# Designing a minibinder against dynein axonemal light chain 1

The target is dynein axonemal light chain 1, from Amniota.

Target sequence: MDASLSTLGNCEKLSLSTNCIEKIANLNGLKNLRILSLGRNNIKNLNGLEAVGDTLEELWISYNFIEKLKGIHVMKKLKILYMSNNLVKDWAEFVKLAELPCLEDLVFVGNPLEEKHSAEGNWIDEATKRVPKLKKLDGTPVIKEDEEEES

Starting binder sequence: GSREEVEEIFRSLLVMLDTGRGSIKEIISLLKELAENAEDEEDRAKLEELEAAFAEELEKGNGDVSDASEELINKAYAVVESIFFKFLDQQ

Computed backbone of the complex, before any changes:
């Protein structure tokens, strides 16, 4: 990612999708960034996102090679996370999303974890149990009109 | 429609393209609505071109988003994302 990105201090929305980005870098100057699109790159981890963790509300990072969600907790305002078609395969990684105080809308289709549990017929139930604040999962509203209601 | 309705159309379409879930008929319907609301003739032309490309998929017998070529899906996502960012910059 180019060092000139740091000169975009007033930028609230940035798309770097469909590039050959391998590492997230040079976001320190983006003090007002709310929406970041990094889809269809070669990103393997979330290192570098801490620079915008206090402001970012939407992260679109689908079609990358992310296996681990280490560092995701820094995204204090993240409301929307689109990360379809990555390489997350473990519930131990998925549960880190529960640490996000504002997360409401998640797209996770196409990760090995989702594919396994969709084949077993329990993806929605198992995911929403672990991240109960979700309002939308994979484009479908999560039913929670009675917060204490169970299935 | 209202600005909130148009925003939801953009988001629904982008999620369908991102997940590969949904019907091509619905993509066509959403593209038609976005084209009708486009402020810019160039954007409208791009959306109508996408609509025609997905209509061609239906003619081949492909009814689900997952049946469309990766090339078409990637192009559609990039075009719609670009137009959506312009939409969001408007008050």
């Amino acid at each position: 990612m180019d060092a000139s990105l740091s000169t975009l201090g007033n930028c609230e929305k940035l798309s770097l999708s469909t590039n050959c980005i391998e590492k997230i870098a040079n976001l320190n100057g983006l003090k007002n960034l709310r929406i970041l699109s990094l889809g269809r790159n070669n990103i393997k981890n979330l290192n570098g996102l801490e620079a915008v963790g206090d402001t970012l509300e939407e992260l679109w990072i689908s079609y990358n090679f992310i296996e681990k969600l280490k560092g995701i907790h820094v995204m204090k305002k993240l409301k929307i996370l689109y990360m379809s078609n990555n390489l997350v395969k473990d519930w131990a990684e998925f549960v880190k999303l529960a640490e996000l105080p504002c997360l409401e809308d998640l797209v996770f289709v196409g990760n090995p974890l989702e594919e396994k549990h969709s084949a077993e017929g329990n993806w929605i139930d198992e995911a929403t149990k672990r991240v109960p604040k979700l309002k939308k999962l994979d484009g479908t509203p999560v039913i929670k009109e009675d917060e204490e209601e169970e299935s | 429609g209202s600005r909130e309705e148009v925003e939801e159309i953009f988001r629904s379409l982008l999620v369908m393209l991102d997940t590969g879930r949904g019907s091509i008929k619905e993509i066509i319907s959403l593209l038609k609505e976005l084209a009708e609301n486009a402020e810019d003739e160039e954007d409208r032309a791009k959306l109508e071109e996408l609509e025609a490309a997905f209509a061609e998929e239906l003619e081949k017998g492909n009814g689900d988003v997952s049946d469309a070529s990766e090339e078409l899906i990637n192009k559609a996502y990039a075009v719609v994302e670009s137009i959506f960012f312009k939409f969001l910059d408007q008050q």

All structures and effects on binding described here are computed predictions, not laboratory measurements.

## Charges and aromatic surfaces along helices 1 and 4

Problem: The starting design is the first parent. What happens when binder helix 1 receives Glu8Leu and Arg11Leu?

Solution: The mutant ranks far worse and is discarded. In the parent, binder Glu8 forms a salt bridge with target Lys136, and binder Arg11 with target Glu58. Leucine can form neither, and the mutant has no reliably predicted placement on the target. These charge pairs probably help position the helix, though their separate roles are unresolved.

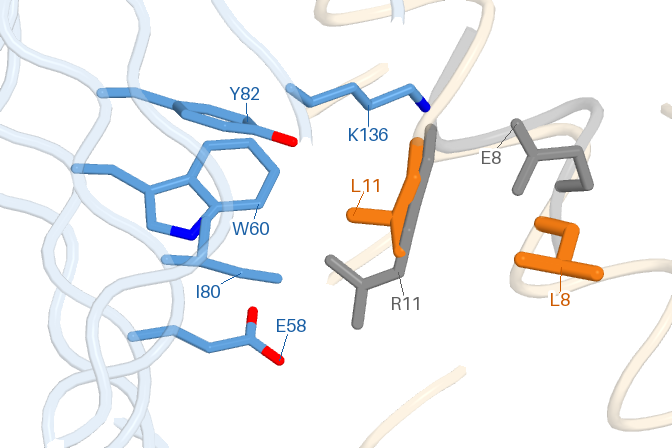
Glu8Leu and Arg11Leu near target Glu58 and Lys136, with old side chains in gray, new ones in orange and target residues in blue. The close-ups each come from a single predicted structure, whose polar contacts are dashed; the discussion ignores those that don't recur across predictions.

Problem: How do Ile73Asn and Tyr77Phe, both in binder helix 4, affect the design?

Solution: The pair is predicted to be helpful, and this mutant becomes the parent. Binder Tyr77 lies against target Arg40, whereas Phe77 rests on target Trp60. Position 73 goes from grazing that arginine to having no lasting contact, and binder Phe85 loses touch with target Leu14. A ring without a hydroxyl may suit the tryptophan surface, but neither mutation is tested alone.

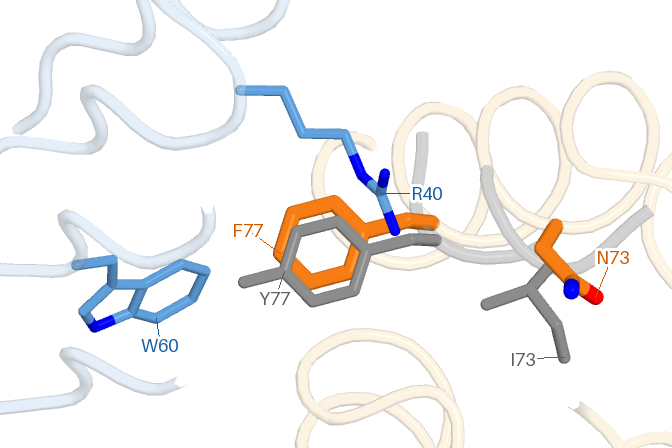
Ile73Asn and Tyr77Phe, shown with target Arg40 and Trp60.

Problem: What follows from Leu14Ile and Met16Leu in helix 1?

Solution: The mutant outperforms the parent in silico, so both mutations are kept. Binder Leu14 contacts target Trp60, while Ile14 also reaches target Tyr82. Position 16 has no consistent target partner with either side chain. Elsewhere, binder Arg21 gains a salt bridge to target Glu115. Isoleucine branches closer to the backbone than leucine and may fit these rings better.

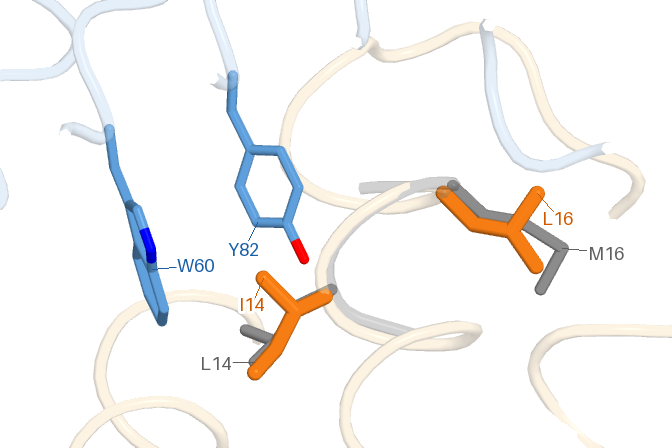
Leu14Ile and Met16Leu, shown with target Trp60 and Tyr82.

Problem: How does a mutant with Arg11His in helix 1 and Asp89Gln in helix 4 fare?

Solution: The modelled interaction gets weaker, and the parent stays. Binder His11 hydrogen-bonds to target Glu58 and nestles against it and target Ile80 and Tyr82, but the arginine's salt bridge is gone. Binder Gln89 only brushes target Lys13, with which Asp89 forms a salt bridge. The added packing apparently cannot make up for the lost charge pairing.

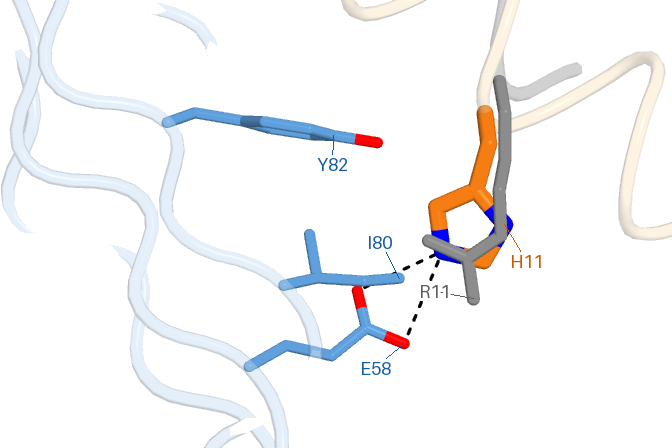
Arg11His beside target Glu58, Ile80 and Tyr82.

Problem: What is the effect of combining Ile9Leu in helix 1 with Glu70Met in helix 4?

Solution: This mutant ranks better and takes over as parent. Position 9 has no stable target contact before or after. Binder Glu70 has none either, and Met70 merely skims target Tyr63. The contacts do not explain the gain.

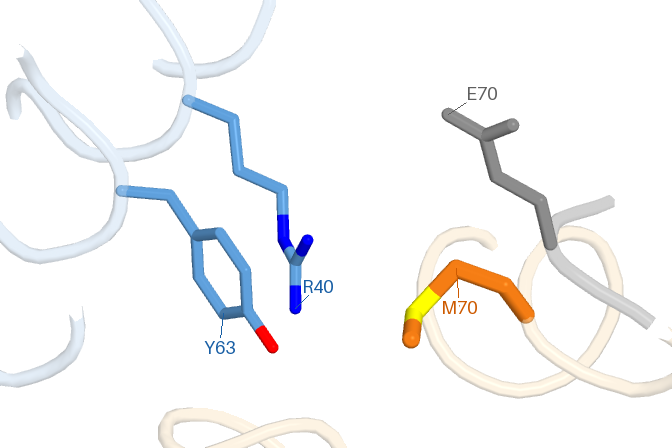
Glu70Met, shown with target Arg40 and Tyr63.

## The C-terminal stretch of helix 4

Problem: What happens when Glu81Leu and Phe85Leu place leucines on successive turns of helix 4?

Solution: The pair is predicted to be strongly deleterious and is dropped. Binder Glu81 hydrogen-bonds to target Ser15 and Ser37 while leaning on target Trp60, and Leu81 keeps only the packing. Binder Phe85 sits against target Lys13, Ile35 and Trp60, whereas Leu85 makes only glancing contacts. Leaving the serine hydroxyls without their partner may be costly, as may removing the ring.

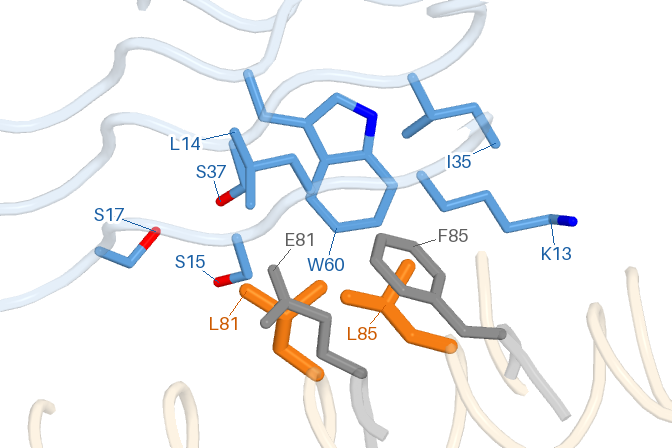
Glu81Leu and Phe85Leu among target Lys13, Ser15, Ile35, Ser37 and Trp60.

Problem: Further along the same helix, how do Leu88Phe and Asp89Ala compare with the parent?

Solution: The mutant underperforms by a wide margin in silico and is set aside. In the parent, target Lys13 has binder Leu88 packed against it and binder Asp89 paired with its charge. Phe88 makes no steady contact, and Ala89 touches the lysine without a salt bridge. Binder Phe77 also leaves target Trp60. Lysine has a hydrocarbon stem and a charged tip, and the parent plausibly complements both.

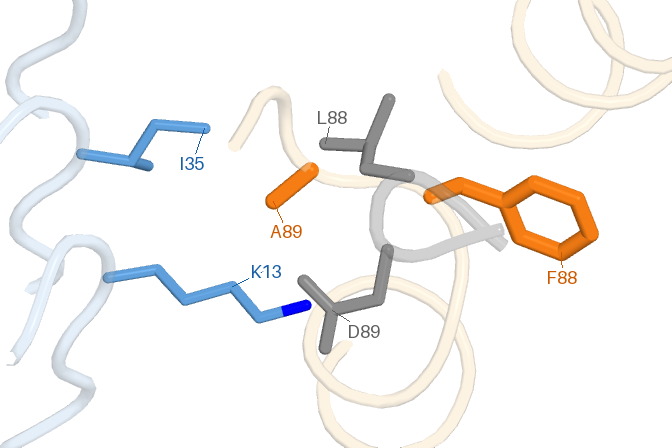
Leu88Phe and Asp89Ala, shown with target Lys13 and Ile35.

## Helix 1 and its adjoining loop

Problem: What comes of Asp18Gln in helix 1 together with Gly20Tyr in the loop after it?

Solution: The combination is predicted to be harmful, so the parent is retained. Binder Asp18 hydrogen-bonds to target Ser62 and Ser84. Gln18 keeps the Ser62 bond and adds packing, but holds Ser84 only through a backbone hydrogen bond. Binder Tyr20 settles on target Tyr63, which glycine scarcely reaches, while binder Thr19 loses its backbone hydrogen bonds with target Tyr63 and Asn85. The larger residues may distort the turn out of the helix.

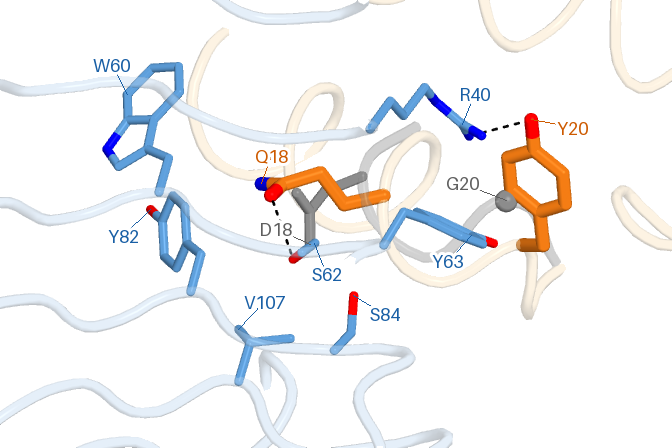
Asp18Gln and Gly20Tyr near target Ser62, Tyr63, Tyr82 and Ser84.

Problem: How does the design respond to Ile14Val and Val15Ser in helix 1?

Solution: The modelled interaction gets much weaker, and neither mutation is kept. Binder Val14 still meets target Trp60 but no longer reaches target Tyr82. Binder Val15 lies on target Tyr82 and Val107, whereas Ser15 finds no lasting partner. Smaller or more polar side chains probably leave this hydrophobic patch poorly covered.

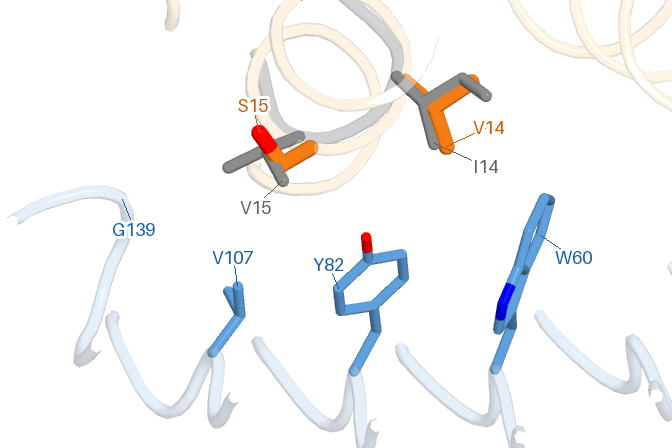
Ile14Val and Val15Ser opposite target Trp60, Tyr82 and Val107.

## Around target Lys13, Trp60 and Tyr82

Problem: Back in helix 4, what do Phe85Tyr and Leu88Phe do?

Solution: The mutant ranks far worse, leaving the parent in place. Binder Tyr85 retains the phenylalanine's contacts with target Lys13, Ile35 and Trp60 and adds target Ser15. Binder Phe88 touches the same lysine as Leu88 does. These contacts do not account for the drop, although both mutants carrying Leu88Phe fare very poorly, which casts suspicion on the bulky ring there.

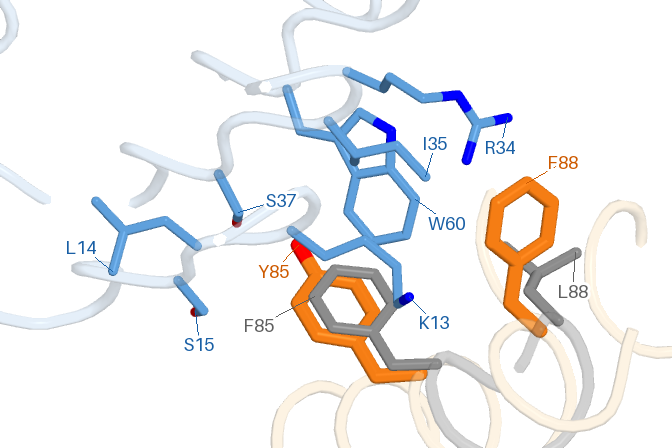
Phe85Tyr and Leu88Phe with target Lys13, Ser15, Ile35 and Trp60.

Problem: Val15Arg adds a charge to helix 1, and Asp18Leu removes one. What is the net result?

Solution: The pair is predicted to be about neutral and is not carried forward. Binder Arg15 preserves the valine's packing on target Tyr82 and Val107 and gains a salt bridge to target Asp105, but approaches the like charge of target Lys136. Binder Leu18 trades side-chain hydrogen bonds to target Ser62 and Ser84 for packing on target Ser62 and Tyr82. Gains and losses may cancel, with arginine's long stem supplying the nonpolar surface that serine lacks.

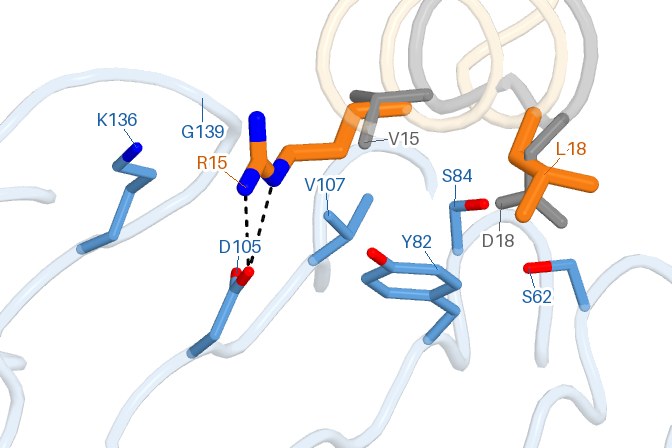
Val15Arg and Asp18Leu among target Ser62, Tyr82, Ser84, Asp105, Val107 and Lys136.

Problem: Where does a mutant with Phe84Leu and Phe85Tyr in helix 4 rank?

Solution: It ranks worse than the parent and is dropped. Binder position 84 still contacts target Trp60, and position 85 still contacts target Lys13, Ile35 and Trp60. The unchanged partners offer no explanation, though finer differences in shape or polarity could matter.

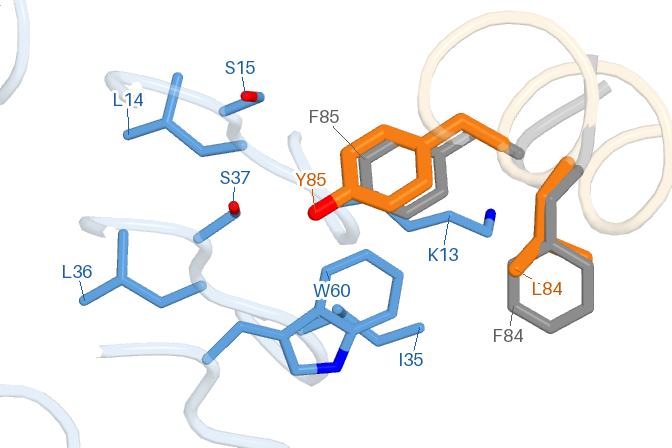
Phe84Leu and Phe85Tyr beside target Lys13, Ile35 and Trp60.

Problem: What happens with Arg11Ile in helix 1 and Glu81Ser in helix 4?

Solution: Together they are predicted to be very harmful, and the parent stands. Binder Ile11 cannot maintain the salt bridge to target Glu58. Binder Ser81 loses the hydrogen bonds to target Ser15 and Ser37 and hardly reaches target Trp60. Binder Ile14 also slips off target Tyr82. Each helix seems to lose a polar anchor, consistent with the earlier mutants at these positions.

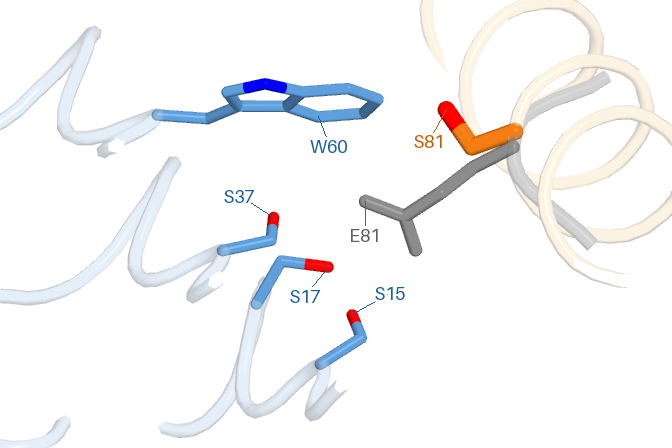
Glu81Ser facing target Ser15, Ser17, Ser37 and Trp60.

Problem: How do Leu9Thr and Ile14Phe in helix 1 change the prediction?

Solution: The mutant greatly underperforms in silico and is discarded. Binder position 9 still has no regular target contact, and Phe14 meets target Trp60 and Tyr82 just as Ile14 does. In helix 4, however, binder Asn74 stops packing against target Arg40, and binder Phe77 against target Trp60. The large ring may crowd the interface, or threonine may unsettle the binder's own fold.

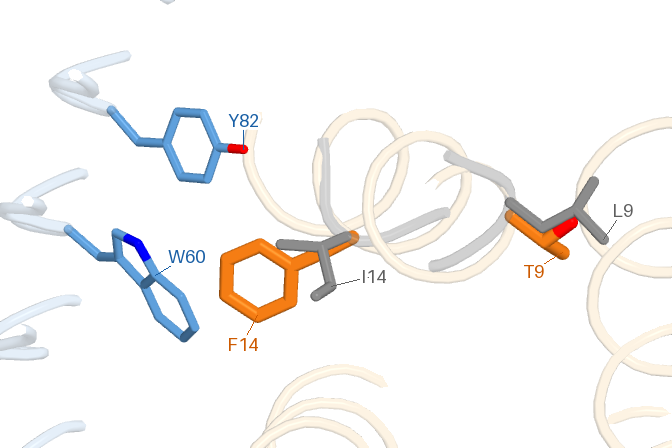
Leu9Thr and Ile14Phe, shown with target Trp60 and Tyr82.

Problem: What results from pairing Thr19Arg in helix 1 with Phe85Leu in helix 4?

Solution: The pair is predicted to be harmless, ranking about level with the parent, which stays. Binder Arg19 keeps the packing on target Val109 and the backbone hydrogen bond with target Asn85, but loses the one with target Tyr63. Binder Leu85 only grazes the surface that phenylalanine covers, and among other shifts binder Asp18 gains a salt bridge to target Arg40. This suggests that Glu81Leu drives the earlier loss alongside Phe85Leu, unless Thr19Arg compensates here.

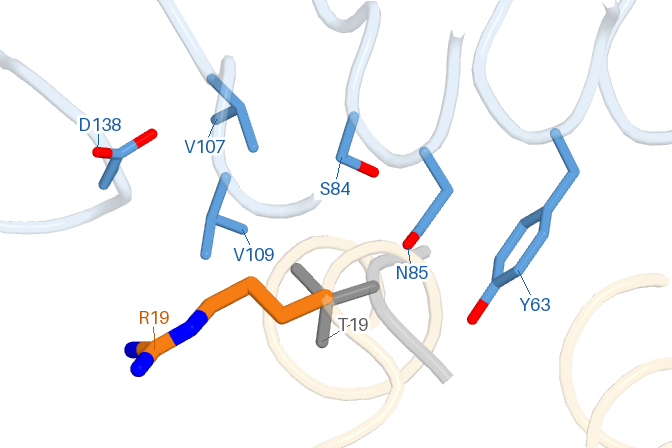
Thr19Arg near target Tyr63, Asn85 and Val109.

Problem: How does the design fare with Ile14Arg in helix 1 and Glu81Asn in helix 4?

Solution: The modelled interaction gets far weaker, and the mutant is rejected. Binder Arg14 touches target Trp60 but loses target Tyr82. Binder Asn81 keeps the hydrogen bond to target Ser15 while giving up target Ser37 and Trp60. Binder Phe84 and Phe85 also leave that tryptophan, and binder Glu8 loses its salt bridge with target Lys136. A charge at position 14, a shorter neutral side chain at 81, or both may disturb how the helices sit.

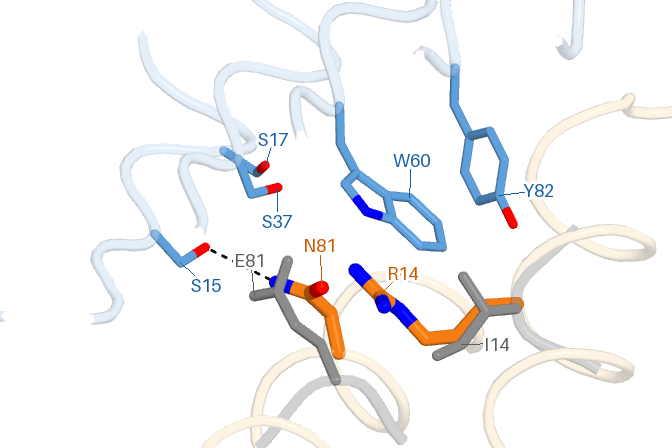
Ile14Arg and Glu81Asn among target Ser15, Ser37, Trp60 and Tyr82.

## The whole interface

The best design carries Ile9Leu, Leu14Ile, Met16Leu, Glu70Met, Ile73Asn and Tyr77Phe. It ranks far better than the start, and its interface is predicted with confidence.

Final binder sequence: GSREEVEELFRSLIVLLDTGRGSIKEIISLLKELAENAEDEEDRAKLEELEAAFAEELEKGNGDVSDASMELNNKAFAVVESIFFKFLDQQ

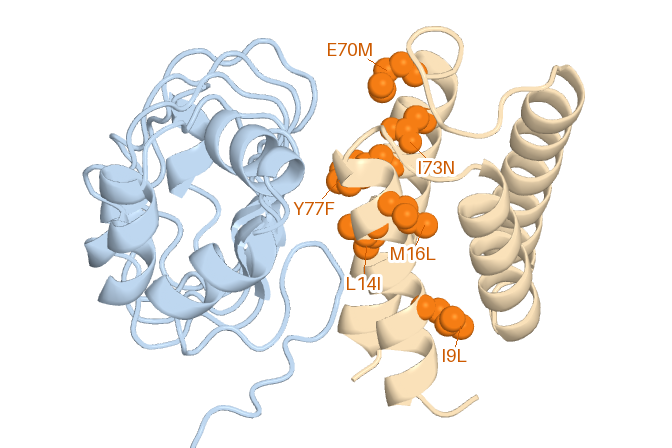
The final complex, with the target in pale blue, the binder in pale orange and side chains that differ from the start as orange spheres.

The predictions favor a binder that covers target Trp60 and Tyr82 with well-fitted nonpolar side chains: isoleucine at binder position 14, valine or a similar nonpolar surface at 15, and phenylalanines at 77, 84 and 85.

Around this center, they favor matched polar groups. Binder Glu81 hydrogen-bonds to target Ser15 and Ser37, while binder Glu8, Arg11 and Asp89 pair with target Lys136, Glu58 and Lys13, respectively. Binder Leu88 also rests against target Lys13. Binder positions 15, 18, 19 and 85 allow some variation, at least in particular pairings.

The predictions disfavor removing the charge at binder position 11 or 81, putting a smaller, aromatic or charged residue at 14, and placing serine at 15, tyrosine at 85 or phenylalanine at 88. Because every mutation is tried with a partner, each of these single-position preferences remains an inference.